Editing an antibody Fv against PagR

Target, the transcriptional repressor PagR from Peptoniphilus: MKKKIDKLENTAELLKVMAHPIRLRIVKNLIDNGPANVGSMQAKFHIPQPTVSSHLGKLRRAGILIANRNGTEIYYKVENEFILRLAKTLFKN

Starting Fv, numbered sequentially along each chain: VH: QVQLVQSGAEVKKPGASVKVSCKGSGYTFTRSSIHWVRQAPGQRLEWIGEIIPGYGWIKYNQKFKGRVTLTVDISASTAYMELSSLRSEDTAVYYCARIGVWGIDKDKTEIWGQGTLVTVSS VL: DVVMTQSPLSLPVTPGEPASISCRSSQSLYNRYNYANLNWYLQKPGQSPQLLIYGVDLRYSGVPDRFSGSGSGTDFTLKISRVEAEDVGVYYCMQSTQDPRTFGQGTKVEIK

Co-folded model of the target and the binder:
């Protein structure tokens, strides 16, 4: 009864989540500069905190990045190997 | 040359603690994760946790949470794993491994330390 | 925890012959974007583990091309096209798709 999720459908959903300038900047920053919290990305991108948090939520729910709480801060990073490979192509110098 | 050099073997009694050091060289210490993995005699490798130097990223395997503490000394380029309330089943070789490189060193270079034997016996 | 099961656990080989090691996970290693974080390691006698294959099928830098990885879902394979004497040791698969990272039991490869 239940069908296996189509690889192309999953890839399309991934591309949709990536297809936003702010989300691309977030992913690029995490890959290039390592883990970051909301405050550091807000400051770096000059974007309001609620906007950064909303985009981080979309990326995290899609499995593009993972979050970990340490104290009062939540840090995000990209660990997914497929995303890392994709980023090499997308963010070439 | 990227290297991780660990502290020497330790013999401990049950109930004691051990602190294993892992000194990194040849790379920017704050640009990768340090993972800790152990291997008891004749057993599979077992992941303990990870820490990213200079960041607030520390993650533990739930099996060890409450007994393990991961720390770093950035000025010494050294990571530490402390395991408390030792039991005989904690007898193992403990490894550190460098994983996850970003920035100017984008290569996925993965390096393991030489291992530290911790023996827990009464 | 995701349980990783390797077979065989012992693999005596003749130099020059192919070898194949199986790794099965207790649940699919694909996330909803249909890819897996599955690695293969070799631990030579008296040494620490060294990475051979990452991301199912990508050879790590400096690893000879006689090593190849494949698989999907829950079934993964490491192949050595022509075993050499230096390939002896214990081979482990490891998944990092889900926390905690988990390893297989190991496959001891030795010259017969």
């Amino acid at each position: 009864m239940k069908k296996k999720i189509d690889k192309l459908e999953n890839t399309a959903e991934l591309l949709k989540v990536m297809a936003h300038p702010i989300r691309l900047r977030i992913v690029k920053n995490l890959i290039d500069n390592g883990p970051a919290n909301v405050g550091s990305m807000q400051a770096k991108f000059h974007i309001p905190q609620p906007t950064v948090s909303s985009h981080l939520g979309k990326l995290r729910r899609a499995g593009i990045l993972i979050a970990n709480r340490n104290g009062t801060e939540i840090y995000y990073k990209v660990e997914n190997e497929f995303i890392l490979r994709l980023a090499k192509t997308l963010f070439k110098n | 040359q990227v290297q991780l050099v660990q502290s020497g073997a330790e013999v401990k009694k049950p109930g004691a603690s051990v602190k294993v050091s892992c000194k990194g060289s040849g790379y920017t210490f704050t640009r990768s994760s340090i993972h800790w993995v152990r291997q008891a005699p004749g057993q599979r490798l077992e992941w303990i946790g990870e820490i990213i130097p200079g960041y607030g990223w520390i993650k533990y395997n739930q099996k060890f949470k409450g007994r393990v503490t991961l720390t770093v000394d950035i000025s010494a380029s050294t990571a530490y794993m402390e395991l408390s309330s030792l039991r005989s089943e904690d007898t193992a070789v403990y490894y550190c491994a460098r994983i996850g490189v970003w920035g100017i060193d984008k290569d996925k270079t993965e390096i393991w330390g030489q291992g530290t034997l911790v023996t827990v016996s009464s | 925890d995701v349980v990783m099961t390797q077979s065989p656990l012992s693999l005596p080989v003749t130099p020059g012959e192919p070898a194949s090691i199986s790794c099965r996970s207790s649940q699919s290693l694909y996330n909803r974007y249909n890819y897996a974080n599955l690695n293969w390691y070799l631990q030579k006698p008296g040494q620490s583990p060294q990475l051979l294959i990452y991301g199912v099928d990508l050879r790590y830098s400096g690893v000879p091309d006689r090593f190849s990885g494949s698989g999907s879902g829950t079934d993964f394979t490491l192949k050595i096209s022509r075993v050499e004497a230096e390939d002896v040791g214990v081979y482990y698969c490891m998944q990092s798709t889900q926390d905690p990272r988990t390893f297989g039991q190991g496959t001891k490869v030795e010259i017969k």

All structures here are modeled, and every binding effect is a prediction rather than a measurement.

1. Heavy-chain W57M replaces a tryptophan lying across target I66, A67, N68, Y75, Y76 and K77. If W57M goes ahead, the starting design is predicted to be by far the better binder. The candidate has no reliable pose, so its contacts are unknown. A flexible methionine probably cannot cover the strand surface as the broad indole does. The edit is dropped.

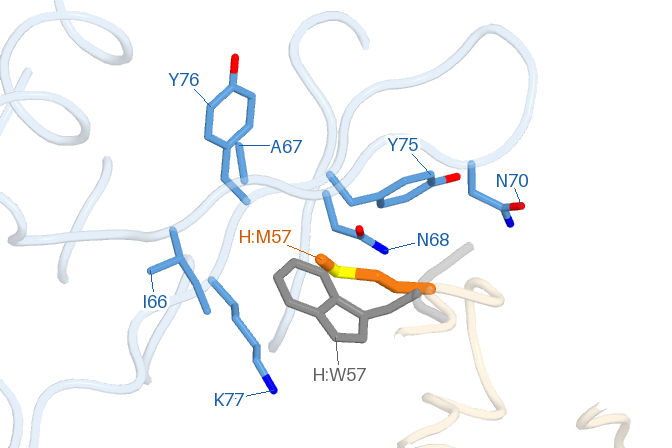
Heavy-chain W57M laid onto the earlier pose, with the old side chain gray, the new one orange and target residues including I66, N68 and Y75 blue. The close-ups each come from a single predicted structure, whose polar contacts are dashed; the text goes by what most predictions agree on, which may be fewer bonds.

2. Light-chain Y33T shrinks a tyrosine resting against target N10, E13, L14 and A62. Note re Y33T: predicted affinity stays about as is. Threonine touches target L14 and G63, and hydrogen bonding to target N10 passes from the light-chain R32 backbone to light-chain N34. The loop seems to compensate for the missing ring. The edit is not kept.

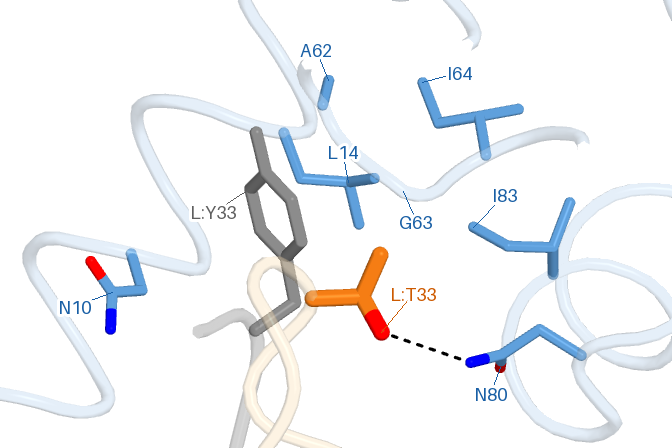
Light-chain Y33T with target N10, L14, A62 and G63.

3. Heavy-chain K108Y changes a lysine with no consistent target contact. The computed effect on binding is neutral. Tyrosine only grazes target E81. Elsewhere, the light chain gains contacts with target K3, T11 and L14 but loses a hydrogen bond to target R61, shifts that may roughly cancel. Lysine stays.

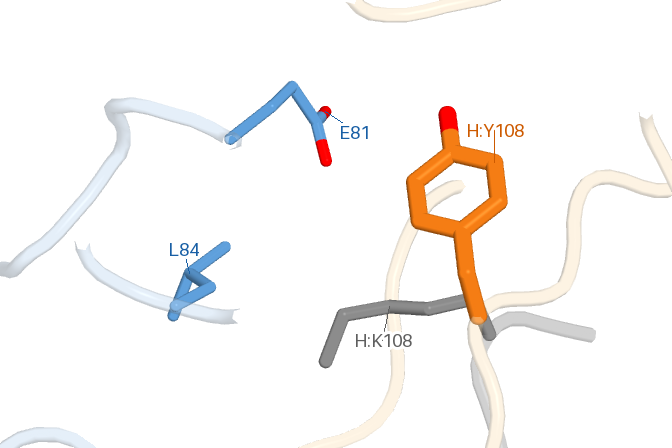
Heavy-chain K108Y with target E81 and L84.

4. Heavy-chain W57Q puts an amide in place of the indole covering target I66 to N68 and Y75 to K77. Tried W57Q; binding drops sharply, per model. No dependable pose emerges. Glutamine likely lacks the flat, largely nonpolar face this patch favors, and the edit is dropped.

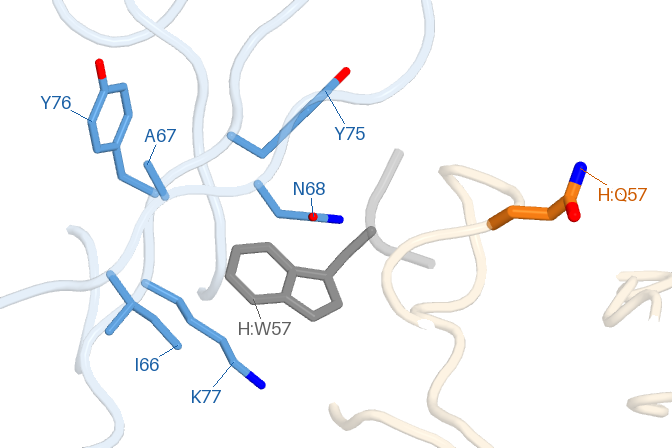
Heavy-chain W57Q laid onto the earlier pose, with target I66, N68, Y75 and K77.

5. Heavy-chain K106S shortens a CDR-H3 lysine that has no stable partner on the target. If K106S goes ahead, the best design so far is expected to be outperformed. The serine's backbone hydrogen-bonds to target K88, while light-chain N34 leaves target K7. Removing a positive charge near the target's K88 may help, as may the separation of heavy-chain E50 from like-charged target E79. K106S is carried forward.

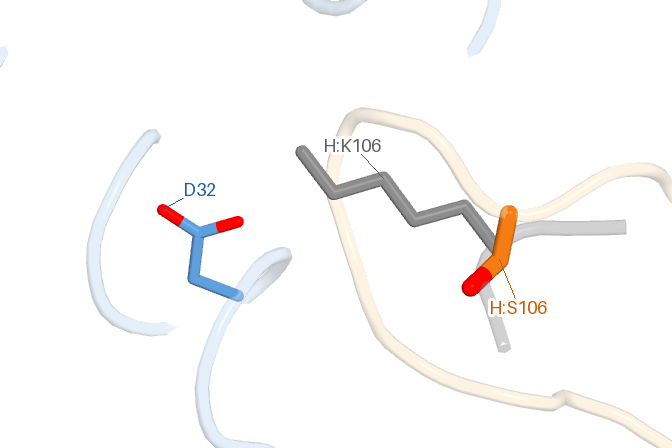
Heavy-chain K106S with target D32.

6. Heavy-chain K108Y comes up again, now in a design where the lysine forms a salt bridge with target E81. Note re K108Y: it weakens predicted affinity. Tyrosine merely brushes that glutamate. Unlike in candidate 3, there is a charge pair to lose, which probably explains the difference. The edit is dropped.

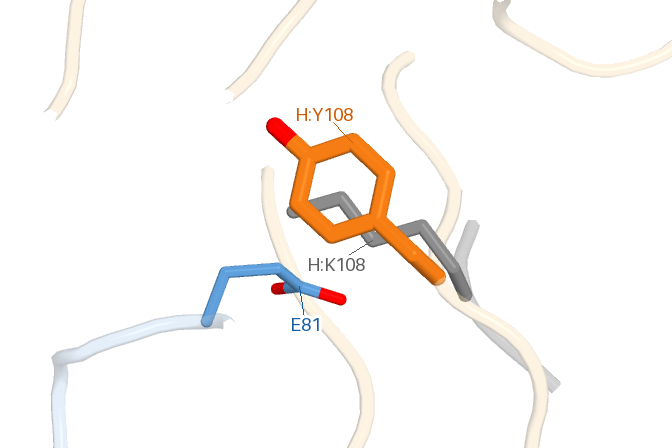
Heavy-chain K108Y with target E81.

7. Heavy-chain S106W enlarges the serine whose backbone bonds to target K88. The modeled effect on binding is negative. Tryptophan lies against target I31, L84, A87 and K88, but the backbone bond goes. Heavy-chain R31 and I104 also lose hydrogen bonds to target D32, and the isoleucine leaves target F91. The bulk appears to unseat its neighbors, so serine stays.

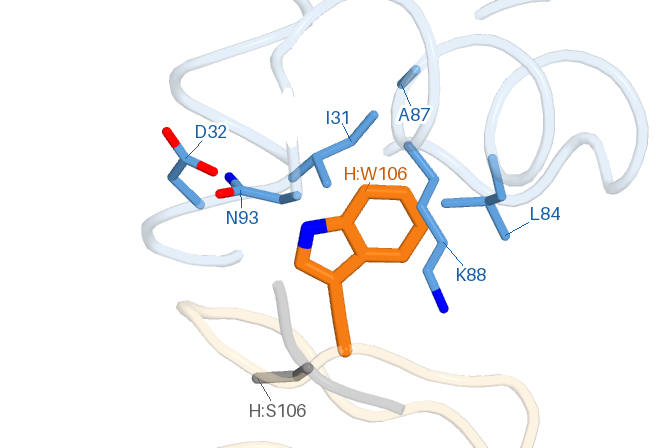
Heavy-chain S106W with target I31, D32, L84, A87 and K88.

8. Heavy-chain G56H adds a side chain to a CDR-H2 glycine whose backbone hydrogen-bonds to target N70. Tried G56H; binding rises, per model. Histidine trades that bond for contact with target Y75. Heavy-chain Y55 and K108 settle against target N33 and E81, respectively, while light-chain N37 loses its bond to the target E81 backbone. Ring-to-ring packing plausibly outweighs the losses. G56H is carried forward.

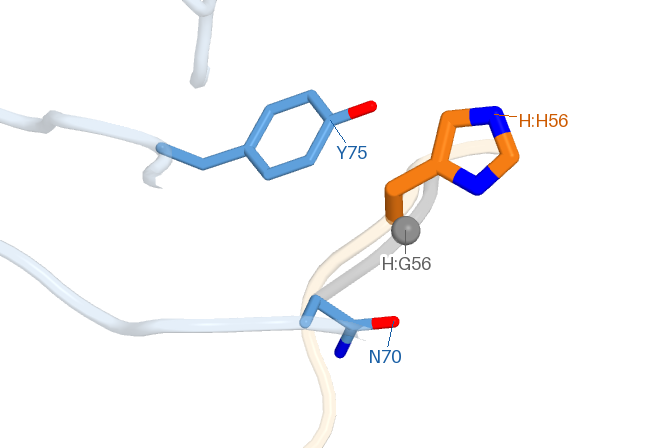
Heavy-chain G56H with target N70 and Y75.

9. Heavy-chain S33E puts an acid where serine just reaches target K77. If S33E goes ahead, the best design so far is predicted to be matched. Glutamate forms a salt bridge with that lysine, but heavy-chain E50 again sits near target E79. Repulsion and the cost of desolvating a charge may offset the gain. The edit is not kept.

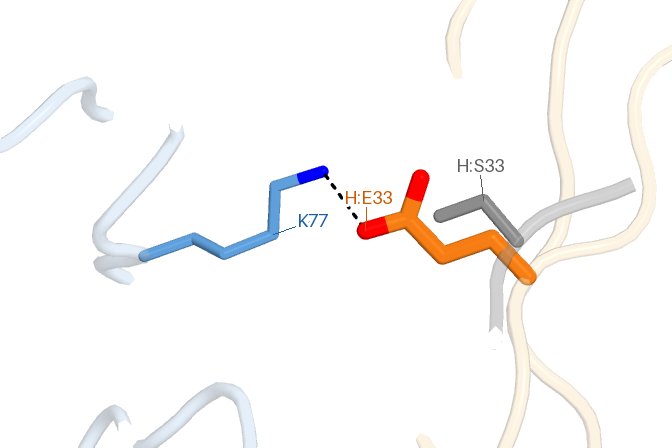
Heavy-chain S33E with target K77.

10. Light-chain R32Q neutralizes an arginine in marginal contact with target N10. Note re R32Q: computed affinity is essentially unchanged. Glutamine hydrogen-bonds to the backbone of target R61, suggesting that a neutral polar group serves as well as a charge here. Arginine stays.

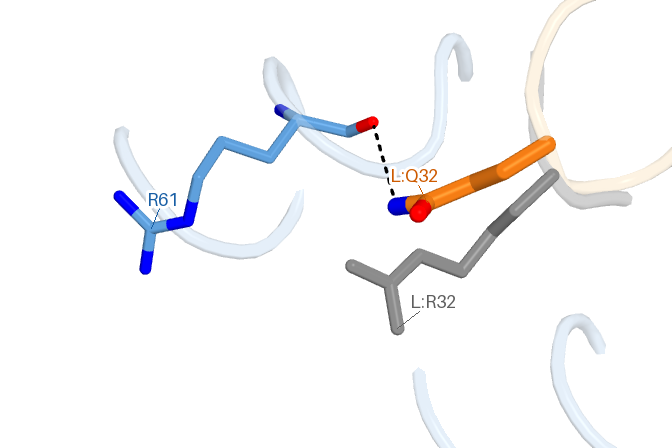
Light-chain R32Q with target R61.

11. Light-chain N31D places a negative charge where asparagine rests on target G63. The predicted effect on binding is negative. Aspartate hydrogen-bonds to target N80. Despite some gains elsewhere, heavy-chain Y55 loses its packing against target N33 and G34, as does heavy-chain K108 against target E81. An acid may be unwelcome so near target E79 and E81. The edit is dropped.

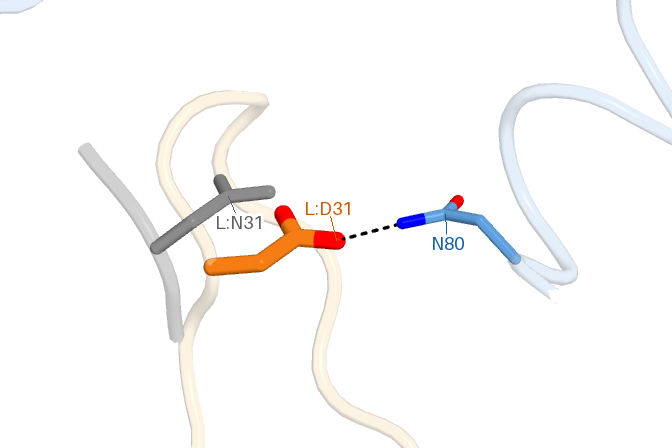
Light-chain N31D with target N80, the old binder laid onto the new pose.

12. Heavy-chain W57M returns, with the tryptophan now spanning target P35, I66, N68, Y75, Y76 and K77. Tried W57M; binding falls steeply, per model. Again the candidate cannot be placed with confidence. The edits adopted since candidate 1 apparently do not relieve the dependence on the indole, which stays.

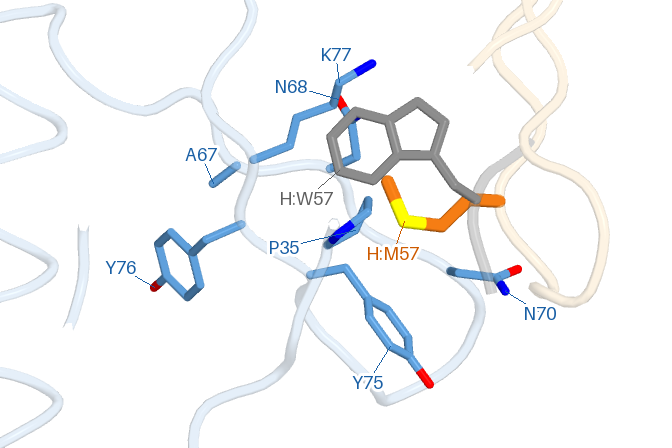
Heavy-chain W57M with target P35, N68, Y75, Y76 and K77.

13. Heavy-chain W102H shrinks the ring lying over target N33, G34 and P35. If W102H goes ahead, the best design so far is expected to remain the better binder. Histidine only skims target I31 and G34, and heavy-chain S106 loses its bond to target K88. The smaller, more polar ring likely covers this turn too poorly. The edit is dropped.

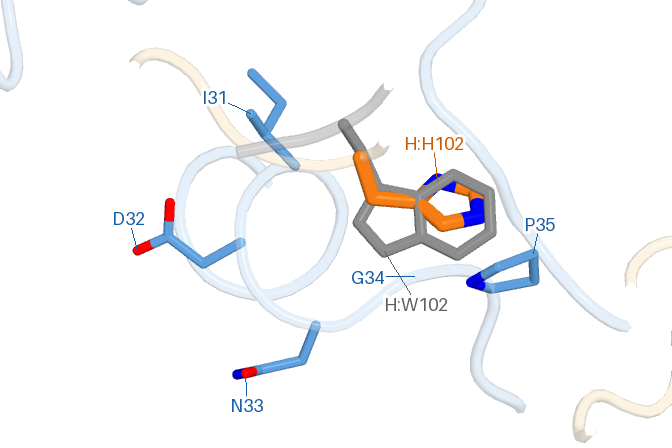
Heavy-chain W102H with target I31 through P35.

14. Heavy-chain D107P replaces an aspartate that makes no lasting target contact. The modeled effect on binding is neutral. Proline comes just within reach of target K88, so neither side chain seems to contribute much. The edit is not kept.

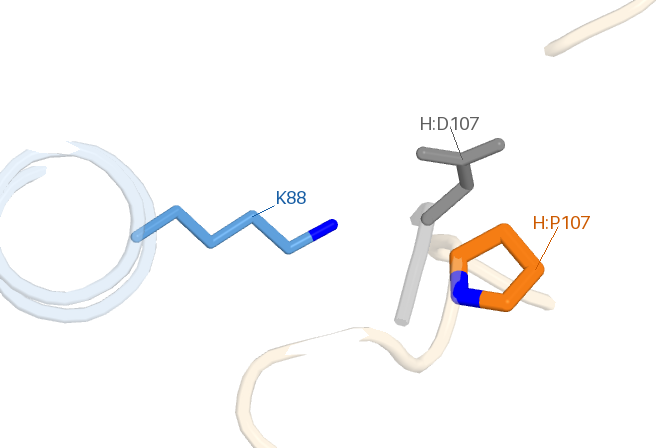
Heavy-chain D107P with target K88.

15. Heavy-chain Y55L removes a tyrosine that covers target N33, G34 and P35 and hydrogen-bonds to the target N33 backbone. Tried Y55L; binding drops greatly, per model. Leucine touches target P35 and Y75 but lacks the hydrogen bond, and heavy-chain I104 loses its hold on target D32 and F91. Ring and hydroxyl together probably anchor this turn in a way leucine cannot. Tyrosine stays.

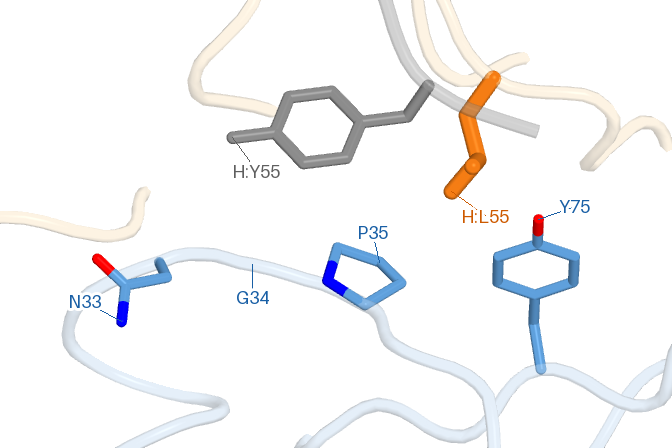
Heavy-chain Y55L with target N33, G34, P35 and Y75.

16. Heavy-chain H56N swaps the ring against target Y75 for an amide. Note re H56N: it lowers predicted affinity. Asparagine touches target N70 and Y75 and restores the backbone bond that glycine made, but heavy-chain Y55 loses packing against target N33 and heavy-chain I104 its bond to target D32. As in candidate 8, the ring seems worth more than the bond to target N70. Histidine stays.

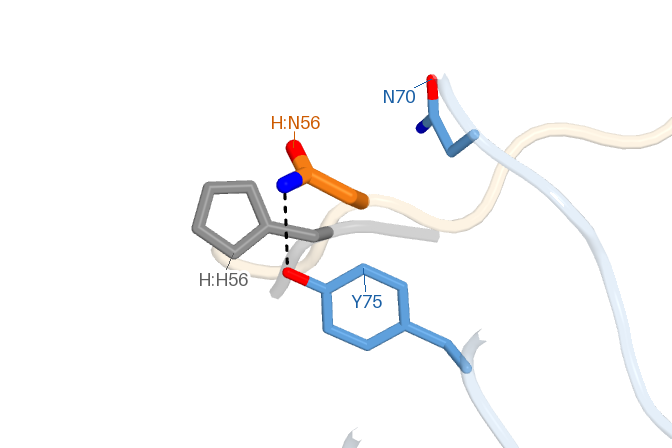
Heavy-chain H56N with target N70 and Y75.

17. Light-chain Y35P replaces a tyrosine that hydrogen-bonds to target T11, leans on target L14 and F82, and bonds through its backbone to target N80. If Y35P goes ahead, the best design so far is predicted to be outperformed. Proline retains the target N80 and F82 contacts, while light-chain N34 takes over target L14 and light-chain R32 meets target A62. Proline may stiffen CDR-L1 in a shape that fits. Y35P is kept.

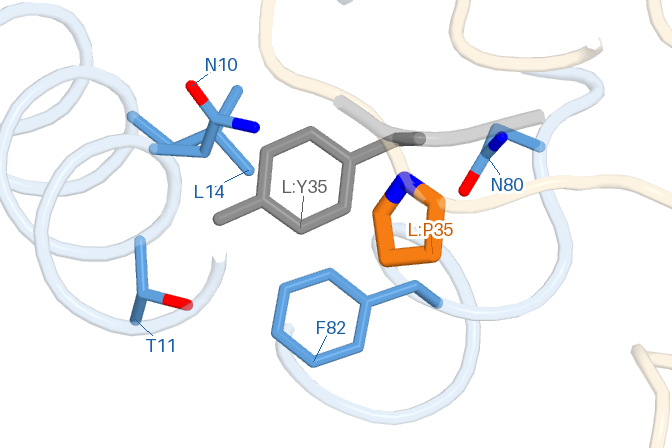
Light-chain Y35P with target T11, L14, N80 and F82.

The overall best design carries heavy-chain G56H + K106S and light-chain Y35P. Its interface is modeled with confidence, and it is predicted to bind far better than the start.

Final Fv: VH: QVQLVQSGAEVKKPGASVKVSCKGSGYTFTRSSIHWVRQAPGQRLEWIGEIIPGYHWIKYNQKFKGRVTLTVDISASTAYMELSSLRSEDTAVYYCARIGVWGIDSDKTEIWGQGTLVTVSS VL: DVVMTQSPLSLPVTPGEPASISCRSSQSLYNRYNPANLNWYLQKPGQSPQLLIYGVDLRYSGVPDRFSGSGSGTDFTLKISRVEAEDVGVYYCMQSTQDPRTFGQGTKVEIK

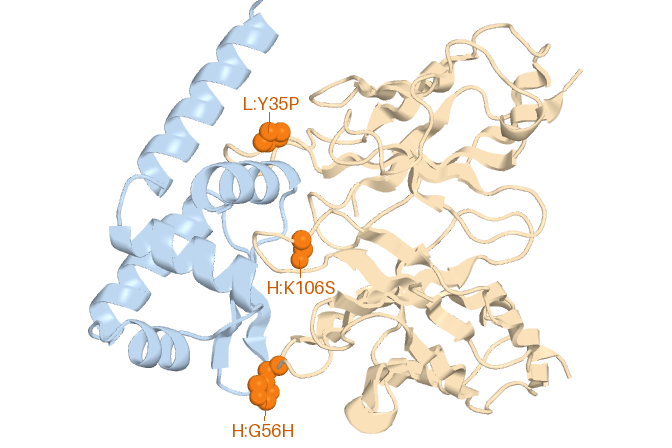
The final complex, with the target pale blue, the binder pale orange and the side chains changed from the start as orange spheres.

Against this target, the predictions favor an aromatic core: heavy-chain W57 on the target strands around I66 and Y75, heavy-chain H56 against target Y75, and heavy-chain Y55 and W102 over the target turn from N33 to P35. Around that core, they favor a small residue at heavy-chain 106, lysine at heavy-chain 108 when it can pair with target E81, and proline at light-chain 35 beside target F82. Salt bridges from heavy-chain E50 to target K77 and light-chain R101 to target E79 appear in both the starting and final models, though no edit tests them.

Heavy-chain 33 and 107 and light-chain 32 and 33 tolerate the edits tried without predicted gain. The models disfavor shrinking the core aromatics, adding bulk at heavy-chain 106 and placing an acid at light-chain 31. A new contact alone is no promise of better predicted binding, especially when neighboring residues lose theirs.